# Shaping a nanobody against a helix-turn-helix protein

The binder covers a largely helical surface of its target, an HTH cro/C1-type domain-containing protein from a Candidatus Rokubacteria bacterium. Leucine, proline and valine side chains form a nonpolar patch there, bordered by charged residues and exposed backbone. Every structure and binding outcome described here is computed, not measured.

Target sequence: MGPRMGLTVHYTKGIVAPVDGFQLRRLRTRAGLTQAALAATLGVAPNTVARWERNERTITEPMTRLIRVTVEASNRKRKRD

Starting nanobody sequence: QVQLVESGGGLVQAGDSLRLSCAASGRTSNRDVVGWFRQALGKEREFVAVIYFLIDGTYYTDSVKGRFTISRDNAKNTVYLQMNSLKPEDTAVYYCARSSRPGIEDYSDSGSYAYWGQGTQVTVSS

Residues are numbered sequentially along each chain, without an antibody numbering scheme. All mutations are in the binder, and each step is compared with the parent, the best design so far.

## Step 1: Gly57 to Ile, Tyr59 to Arg, Arg101 to Lys

Together, these mutations push predicted binding sharply downward. In the parent, Tyr59 of CDR2 lies against target Glu61 and Pro62 and hydrogen-bonds to target Glu61 and Arg65, which Gly57 only grazes. Arg101 of CDR3 bonds to the backbone of target Gly43. The variant has no reliable pose. Replacing a ring with a positive charge near the target's arginine may hurt, but the three effects cannot be separated.

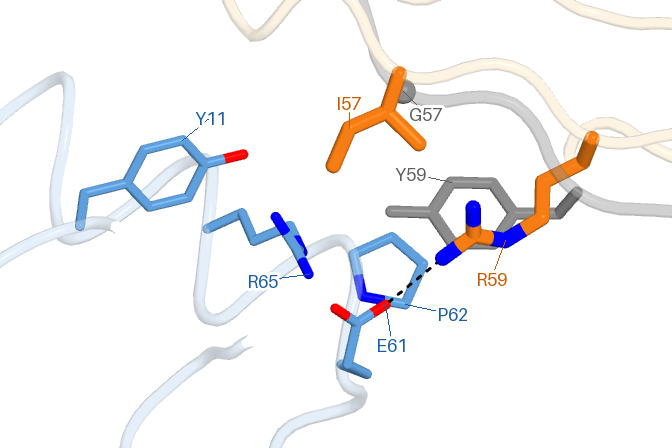
Tyr59 to Arg and Gly57 to Ile near target Glu61, Pro62 and Arg65, with old side chains gray, new ones orange and target residues blue. Each close-up shows one of several predicted models, with close polar atoms joined by dashes; some don't hold up in repeat predictions, and the text doesn't count them.

## Step 2: Ile55 to Trp, Gly57 to Gln, Gly103 to Thr

This variant is predicted to associate far less readily than the parent. Ile55 fits against target Arg65, Leu66 and Val69, while Gly103 makes a backbone-to-backbone hydrogen bond with target Leu42. All three replacements add bulk, so crowding may explain why no convincing complex emerges.

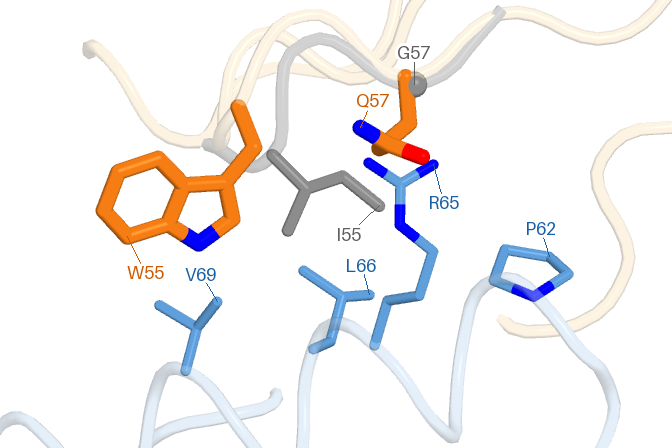
Ile55 to Trp and Gly57 to Gln, overlaid on the parent's pose beside target Arg65, Leu66 and Val69.

## Step 3: Tyr52 to Arg, Ile55 to Thr, Glu105 to Gln

If you make these mutations, predicted binding falls steeply. The parent's Tyr52 covers target Pro62 and Leu66, and its Glu105 rests on target Trp52 while forming a salt bridge with target Arg57. The variant, which cannot be placed with confidence, gives up both nonpolar surface and that negative charge. Either loss could matter.

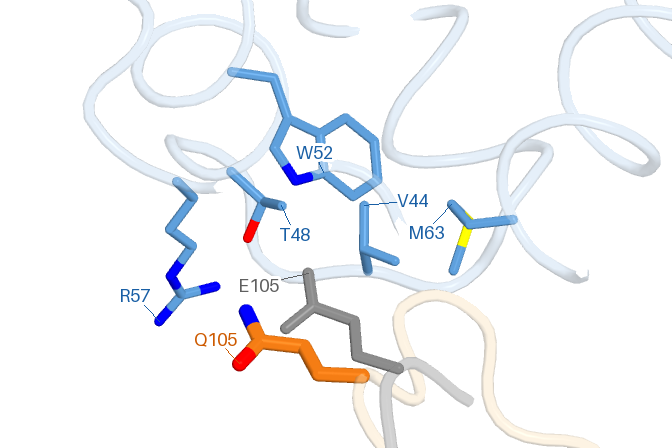
Glu105 to Gln, overlaid on the parent's pose near target Trp52 and Arg57.

## Step 4: Leu54 to Met, Ile55 to Gln, Glu105 to Thr

This combination drives modelled binding far down. Leu54 and Ile55 both lean on target Leu66 in the parent. Methionine remains nonpolar, but glutamine brings an amide to the patch and threonine cannot keep the salt bridge to target Arg57. With no dependable pose, the individual costs are unknown.

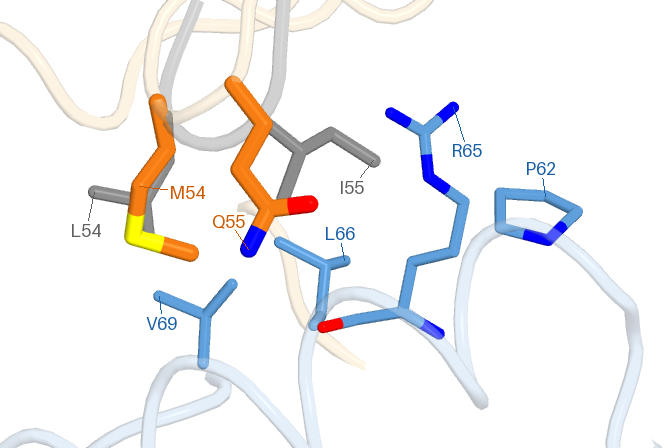
Ile55 to Gln and Leu54 to Met, superimposed on the parent's pose by target Arg65, Leu66 and Val69.

## Step 5: Arg31 to Gln, Gly57 to Met, Tyr107 to His

The resulting variant is expected to associate more readily than the parent. Met57 reaches target Lys13 and Arg65, whose long hydrocarbon stems suit a flexible nonpolar neighbor, and binder Asp56 gains a salt bridge to the same lysine.

These gains apparently outweigh several losses. Gln31 in CDR1 gives up the arginine's hydrogen bond to the backbone of target Thr41, His107 only brushes target Pro62 where tyrosine sat against it, and binder Ile55 loses a backbone hydrogen bond to target Arg65. Met57 is a plausible contributor, though it is not tested alone. This variant becomes the parent.

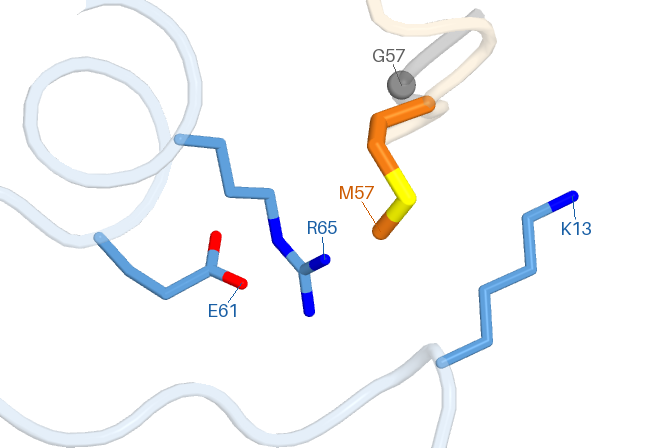
Gly57 to Met with target Lys13, Glu61 and Arg65.

## Step 6: Leu54 to Val, Asp56 to Val, Tyr59 to His

Make these three changes and computed binding drops heavily. Val54 has less reach toward target Leu66, Val56 cannot pair with the charge of target Lys13, and His59 offers a smaller ring to target Glu61 and Pro62. Any of these might account for the lack of a settled pose.

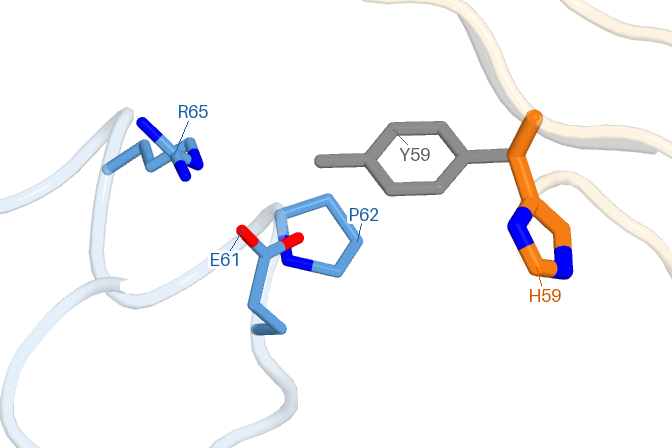
Tyr59 to His, overlaid on the parent's pose near target Glu61, Pro62 and Arg65.

## Step 7: Leu54 to Ile, Tyr59 to Met, Arg101 to Trp, Gly103 to Ser

These mutations send predicted binding a long way down, leaving the docking uncertain. Met59 lacks the hydroxyl that bonds to target Glu61, and Trp101 replaces the arginine that bonds to target Gly43. Ile54 reshapes the contact with target Leu66, while Ser103 adds a side chain beside target Leu42. No single cause stands out.

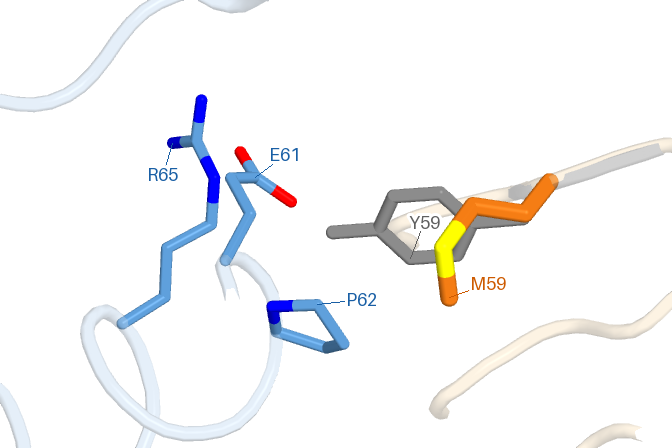
Tyr59 to Met, superimposed on the parent's pose beside target Glu61, Pro62 and Arg65.

## Step 8: Leu54 to Met, Asp106 to Glu, Ser112 to Asn, Ala114 to Asp

In the model, this variant associates more readily than the parent. Met54 keeps leucine's contact with target Leu66, and binder Glu105 gains one with target Met63. The three mutated CDR3 positions make no lasting target contact before or after, so any effect they have is presumably indirect.

The contacts do not reveal which mutation helps. Met54 is evidently acceptable here, which points suspicion at its companions in step 4. All four mutations are carried forward.

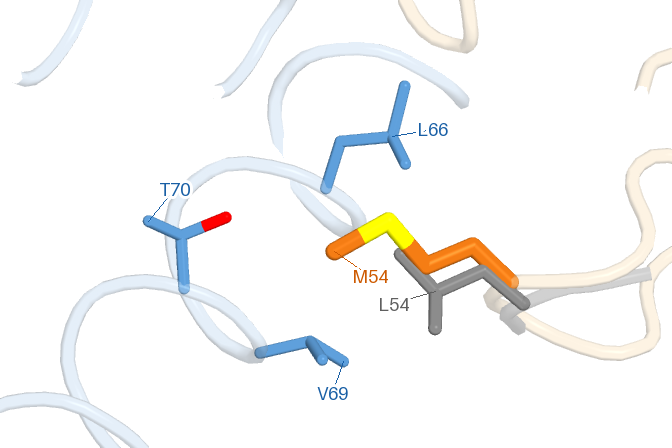
Leu54 to Met with target Leu66, Val69 and Thr70.

## Step 9: Met54 to Trp

If you put tryptophan here, predicted binding falls sharply and no trustworthy pose remains. Leucine and methionine both fit against target Leu66. Tryptophan is also hydrophobic, but its rigid double ring is probably too large for the space.

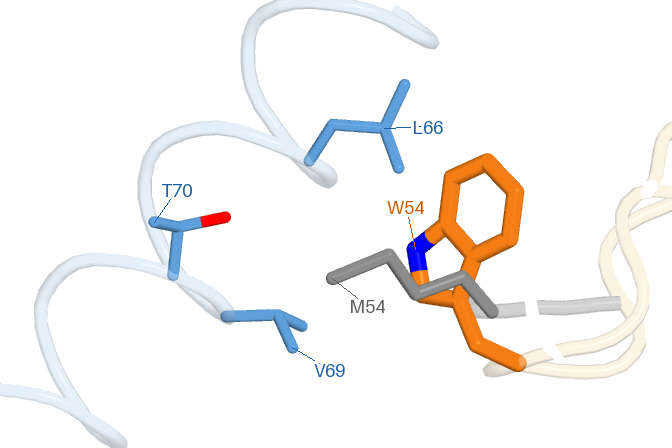
Met54 to Trp, overlaid on the parent's pose near target Leu66, Val69 and Thr70.

## Step 10: Gln31 to Arg

Restoring the original arginine pushes predicted binding upward. Glutamine has no stable contact, whereas the longer arginine again donates a hydrogen bond to the backbone of target Thr41. Binder Pro102 also settles against target Leu66. This single change suggests that step 5 improved despite its mutation at position 31. The variant becomes the parent.

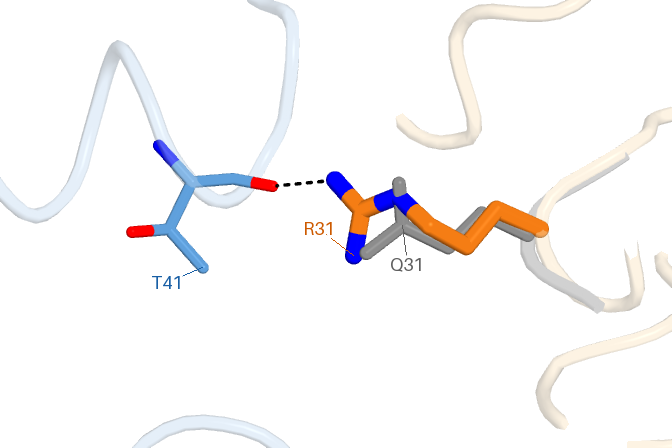
Gln31 to Arg with target Thr41.

## Step 11: Arg31 to Lys, Tyr52 to Leu, Pro102 to Gln, Gly103 to Asp

This variant is modelled to associate much less readily, with no well-defined complex. Lys31 shortens the side chain that reaches target Thr41, and Leu52 removes the ring from target Pro62. Gln102 and Asp103 bring polar groups to the turn lying against target Leu42 and Leu66, where burying them would probably be costly.

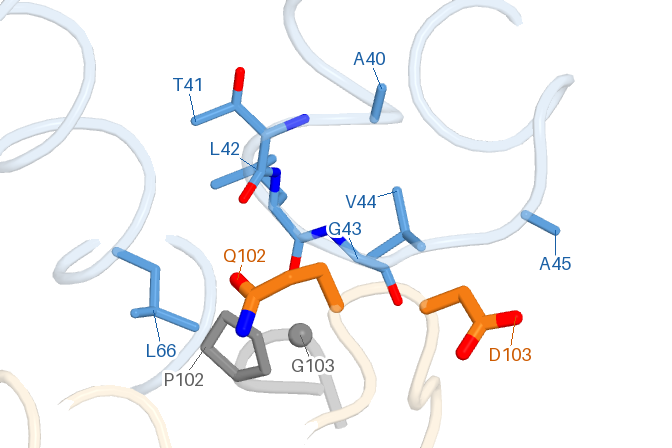
Pro102 to Gln and Gly103 to Asp, overlaid on the parent's pose near target Leu42, Gly43 and Leu66.

## Step 12: Tyr52 to Ser

With this mutation alone, expected binding goes far down. Tyr52 rests on target Pro62, and aromatic rings pair well with proline's ring. Serine is too small to supply that surface, a likely reason the variant finds no clear pose.

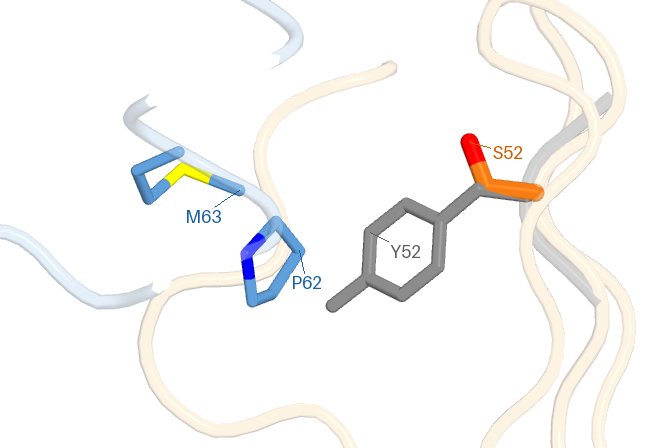
Tyr52 to Ser, superimposed on the parent's pose by target Pro62 and Met63.

## Step 13: Tyr52 to Ser, Pro102 to Val, Gly103 to Thr

This trio lowers predicted binding greatly, again without a credible pose. Two branched side chains replace the compact proline-glycine pair beside target Leu42. Since Ser52 alone causes a large drop, we learn only that they do not rescue it.

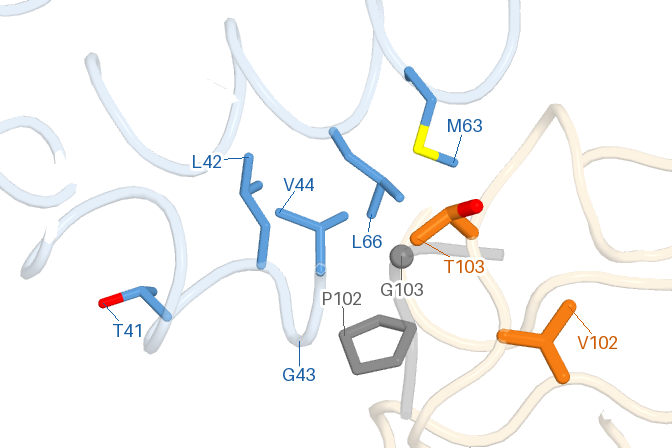
Gly103 to Thr and Pro102 to Val, overlaid on the parent's pose near target Leu42, Met63 and Leu66.

## Step 14: Arg31 to Asp, Ile55 to Thr, Ile104 to Thr, Glu105 to Met

The variant is predicted to associate far less readily than the parent and cannot be positioned reliably. Asp31 cannot donate arginine's hydrogen bond, and Thr55 offers less nonpolar surface to target Pro62, Arg65 and Leu66. Met105 forfeits the salt bridge to target Arg57 and a hydrogen bond to target Trp52. Thr104 replaces a residue that only skims target Met63. The blame cannot be divided.

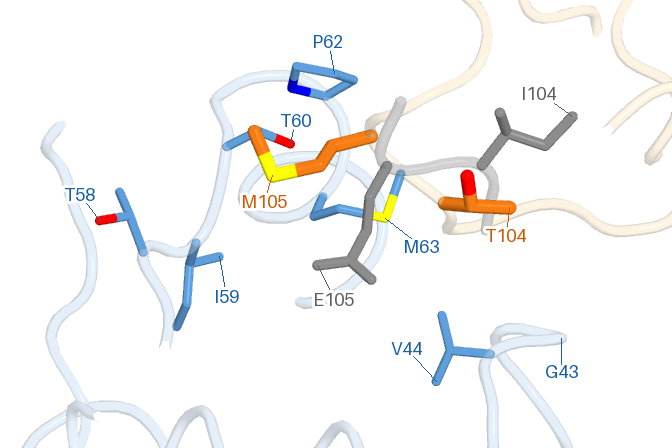
Glu105 to Met and Ile104 to Thr, superimposed on the parent's pose near target Val44, Thr60 and Met63.

## Step 15: Arg101 to Tyr, Pro102 to Leu, Ile104 to Met

If you make these mutations, modelled binding drops steeply and the pose becomes doubtful. In this parent, Arg101 and Ile104 make only glancing contact with target Gly43 and Met63, respectively. Pro102 lies against target Leu42 and Leu66. Leucine there keeps the nonpolar character but removes proline's backbone restraint, which may loosen the loop.

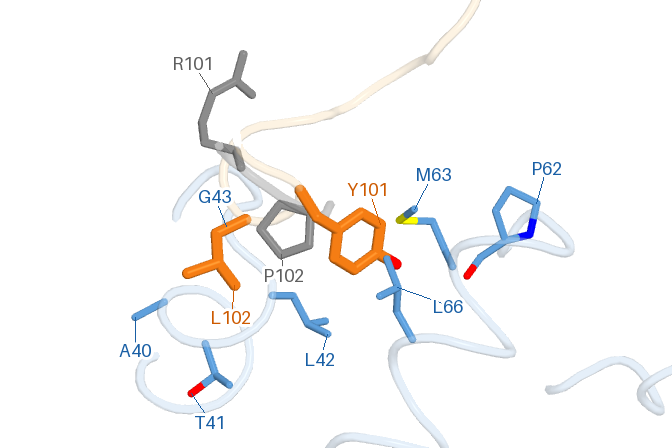
Pro102 to Leu and Arg101 to Tyr, overlaid on the parent's pose beside target Leu42, Gly43 and Leu66.

## Step 16: Ile104 to Met

By itself, this mutation pushes computed binding far down and leaves no assured pose, so it could account for step 15. Isoleucine's faint contact with target Met63 does not explain such a loss. Its branched side chain may instead help hold CDR3 in shape.

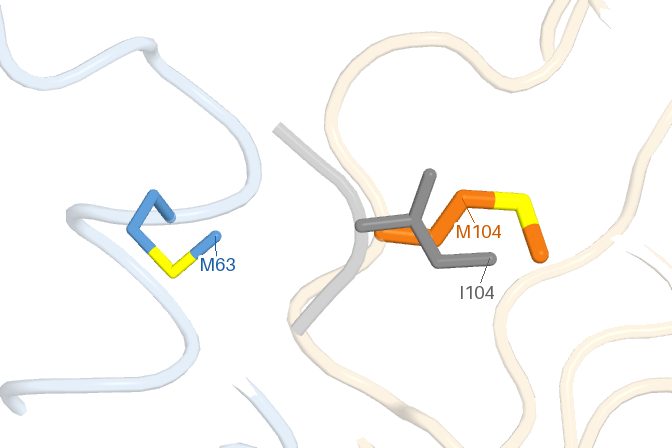
Ile104 to Met with target Met63.

## Step 17: Asp56 to Ala, Tyr59 to Phe, Gly103 to Ala

This variant is expected to associate much less readily than the parent. Ala56 loses the salt bridge to target Lys13, and Phe59 stays on target Pro62 but loses the hydrogen bond and packing with target Glu61. Ala103 keeps its backbone bond and packs against target Leu42 and Met63.

Elsewhere in the binder, Met57 gains contact with target Glu61 and Pro62, while Pro102 leaves target Leu66. The added nonpolar contacts apparently do not make up for what is lost.

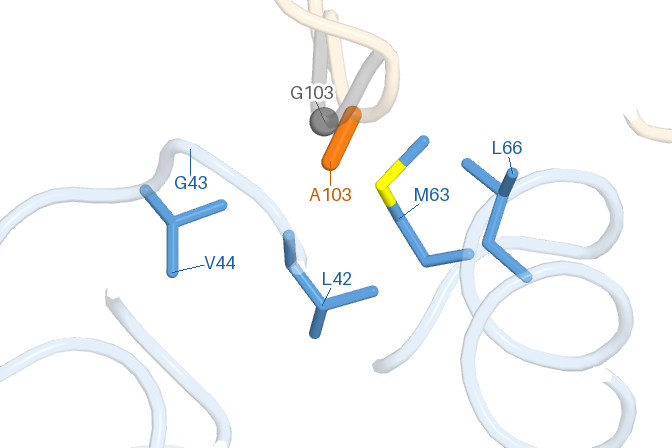
Gly103 to Ala with target Leu42, Met63 and Leu66.

## Step 18: Ile104 to Leu

Swap isoleucine for its isomer, and predicted binding falls sharply. Leu104 grazes target Met63 just as Ile104 does, but binder Glu105 loses its hydrogen bond to target Trp52 and its packing against target Met63. Along with step 16, this suggests that isoleucine's particular shape supports the loop and positions its neighbor.

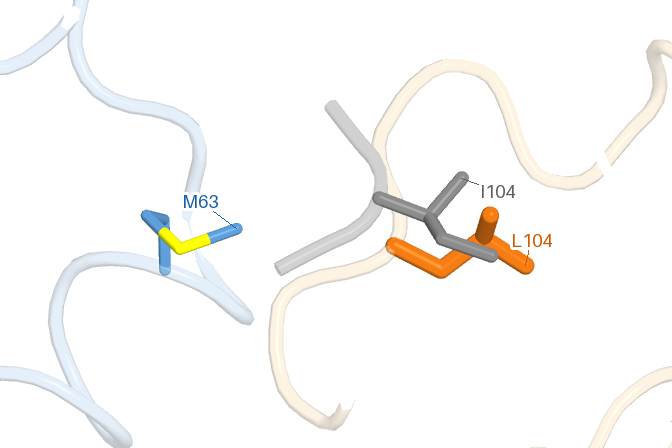
Ile104 to Leu with target Met63.

## The resulting design

The best design is the one from step 10. It carries Met54, Met57, Glu106, His107, Asn112 and Asp114, has a confidently modelled interface, and is predicted to bind far better than the starting nanobody.

Final sequence: QVQLVESGGGLVQAGDSLRLSCAASGRTSNRDVVGWFRQALGKEREFVAVIYFMIDMTYYTDSVKGRFTISRDNAKNTVYLQMNSLKPEDTAVYYCARSSRPGIEEHSDSGNYDYWGQGTQVTVSS

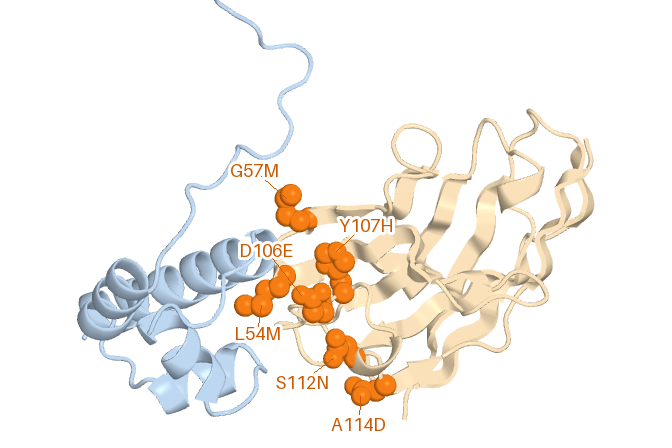
The whole final complex, with the target pale blue, the binder pale orange and side chains that differ from the start as orange spheres.

## What this target wants from a binder

The predictions favor well-fitted nonpolar side chains over target Leu42, Pro62 and Leu66. The binder supplies an aromatic ring at 52, a flexible aliphatic chain at 54, isoleucine at 55 and a compact Pro102-Gly103 turn that bonds to the target backbone. Met57 extends the packing to target Lys13 and Arg65.

Around that patch, they favor polar partners: binder Arg31 for the backbone of target Thr41, Asp56 for target Lys13, Tyr59 for target Glu61, and Glu105 for target Trp52 and Arg57. The evidence is most direct for binder positions 31, 52, 54 and 104, which are mutated singly.

The predictions argue against tryptophan at 54, serine at 52 and, less conclusively, removing the polar groups at 56, 59 and 105. They also favor keeping Ile104, where even conservative replacements are costly although it hardly meets the target.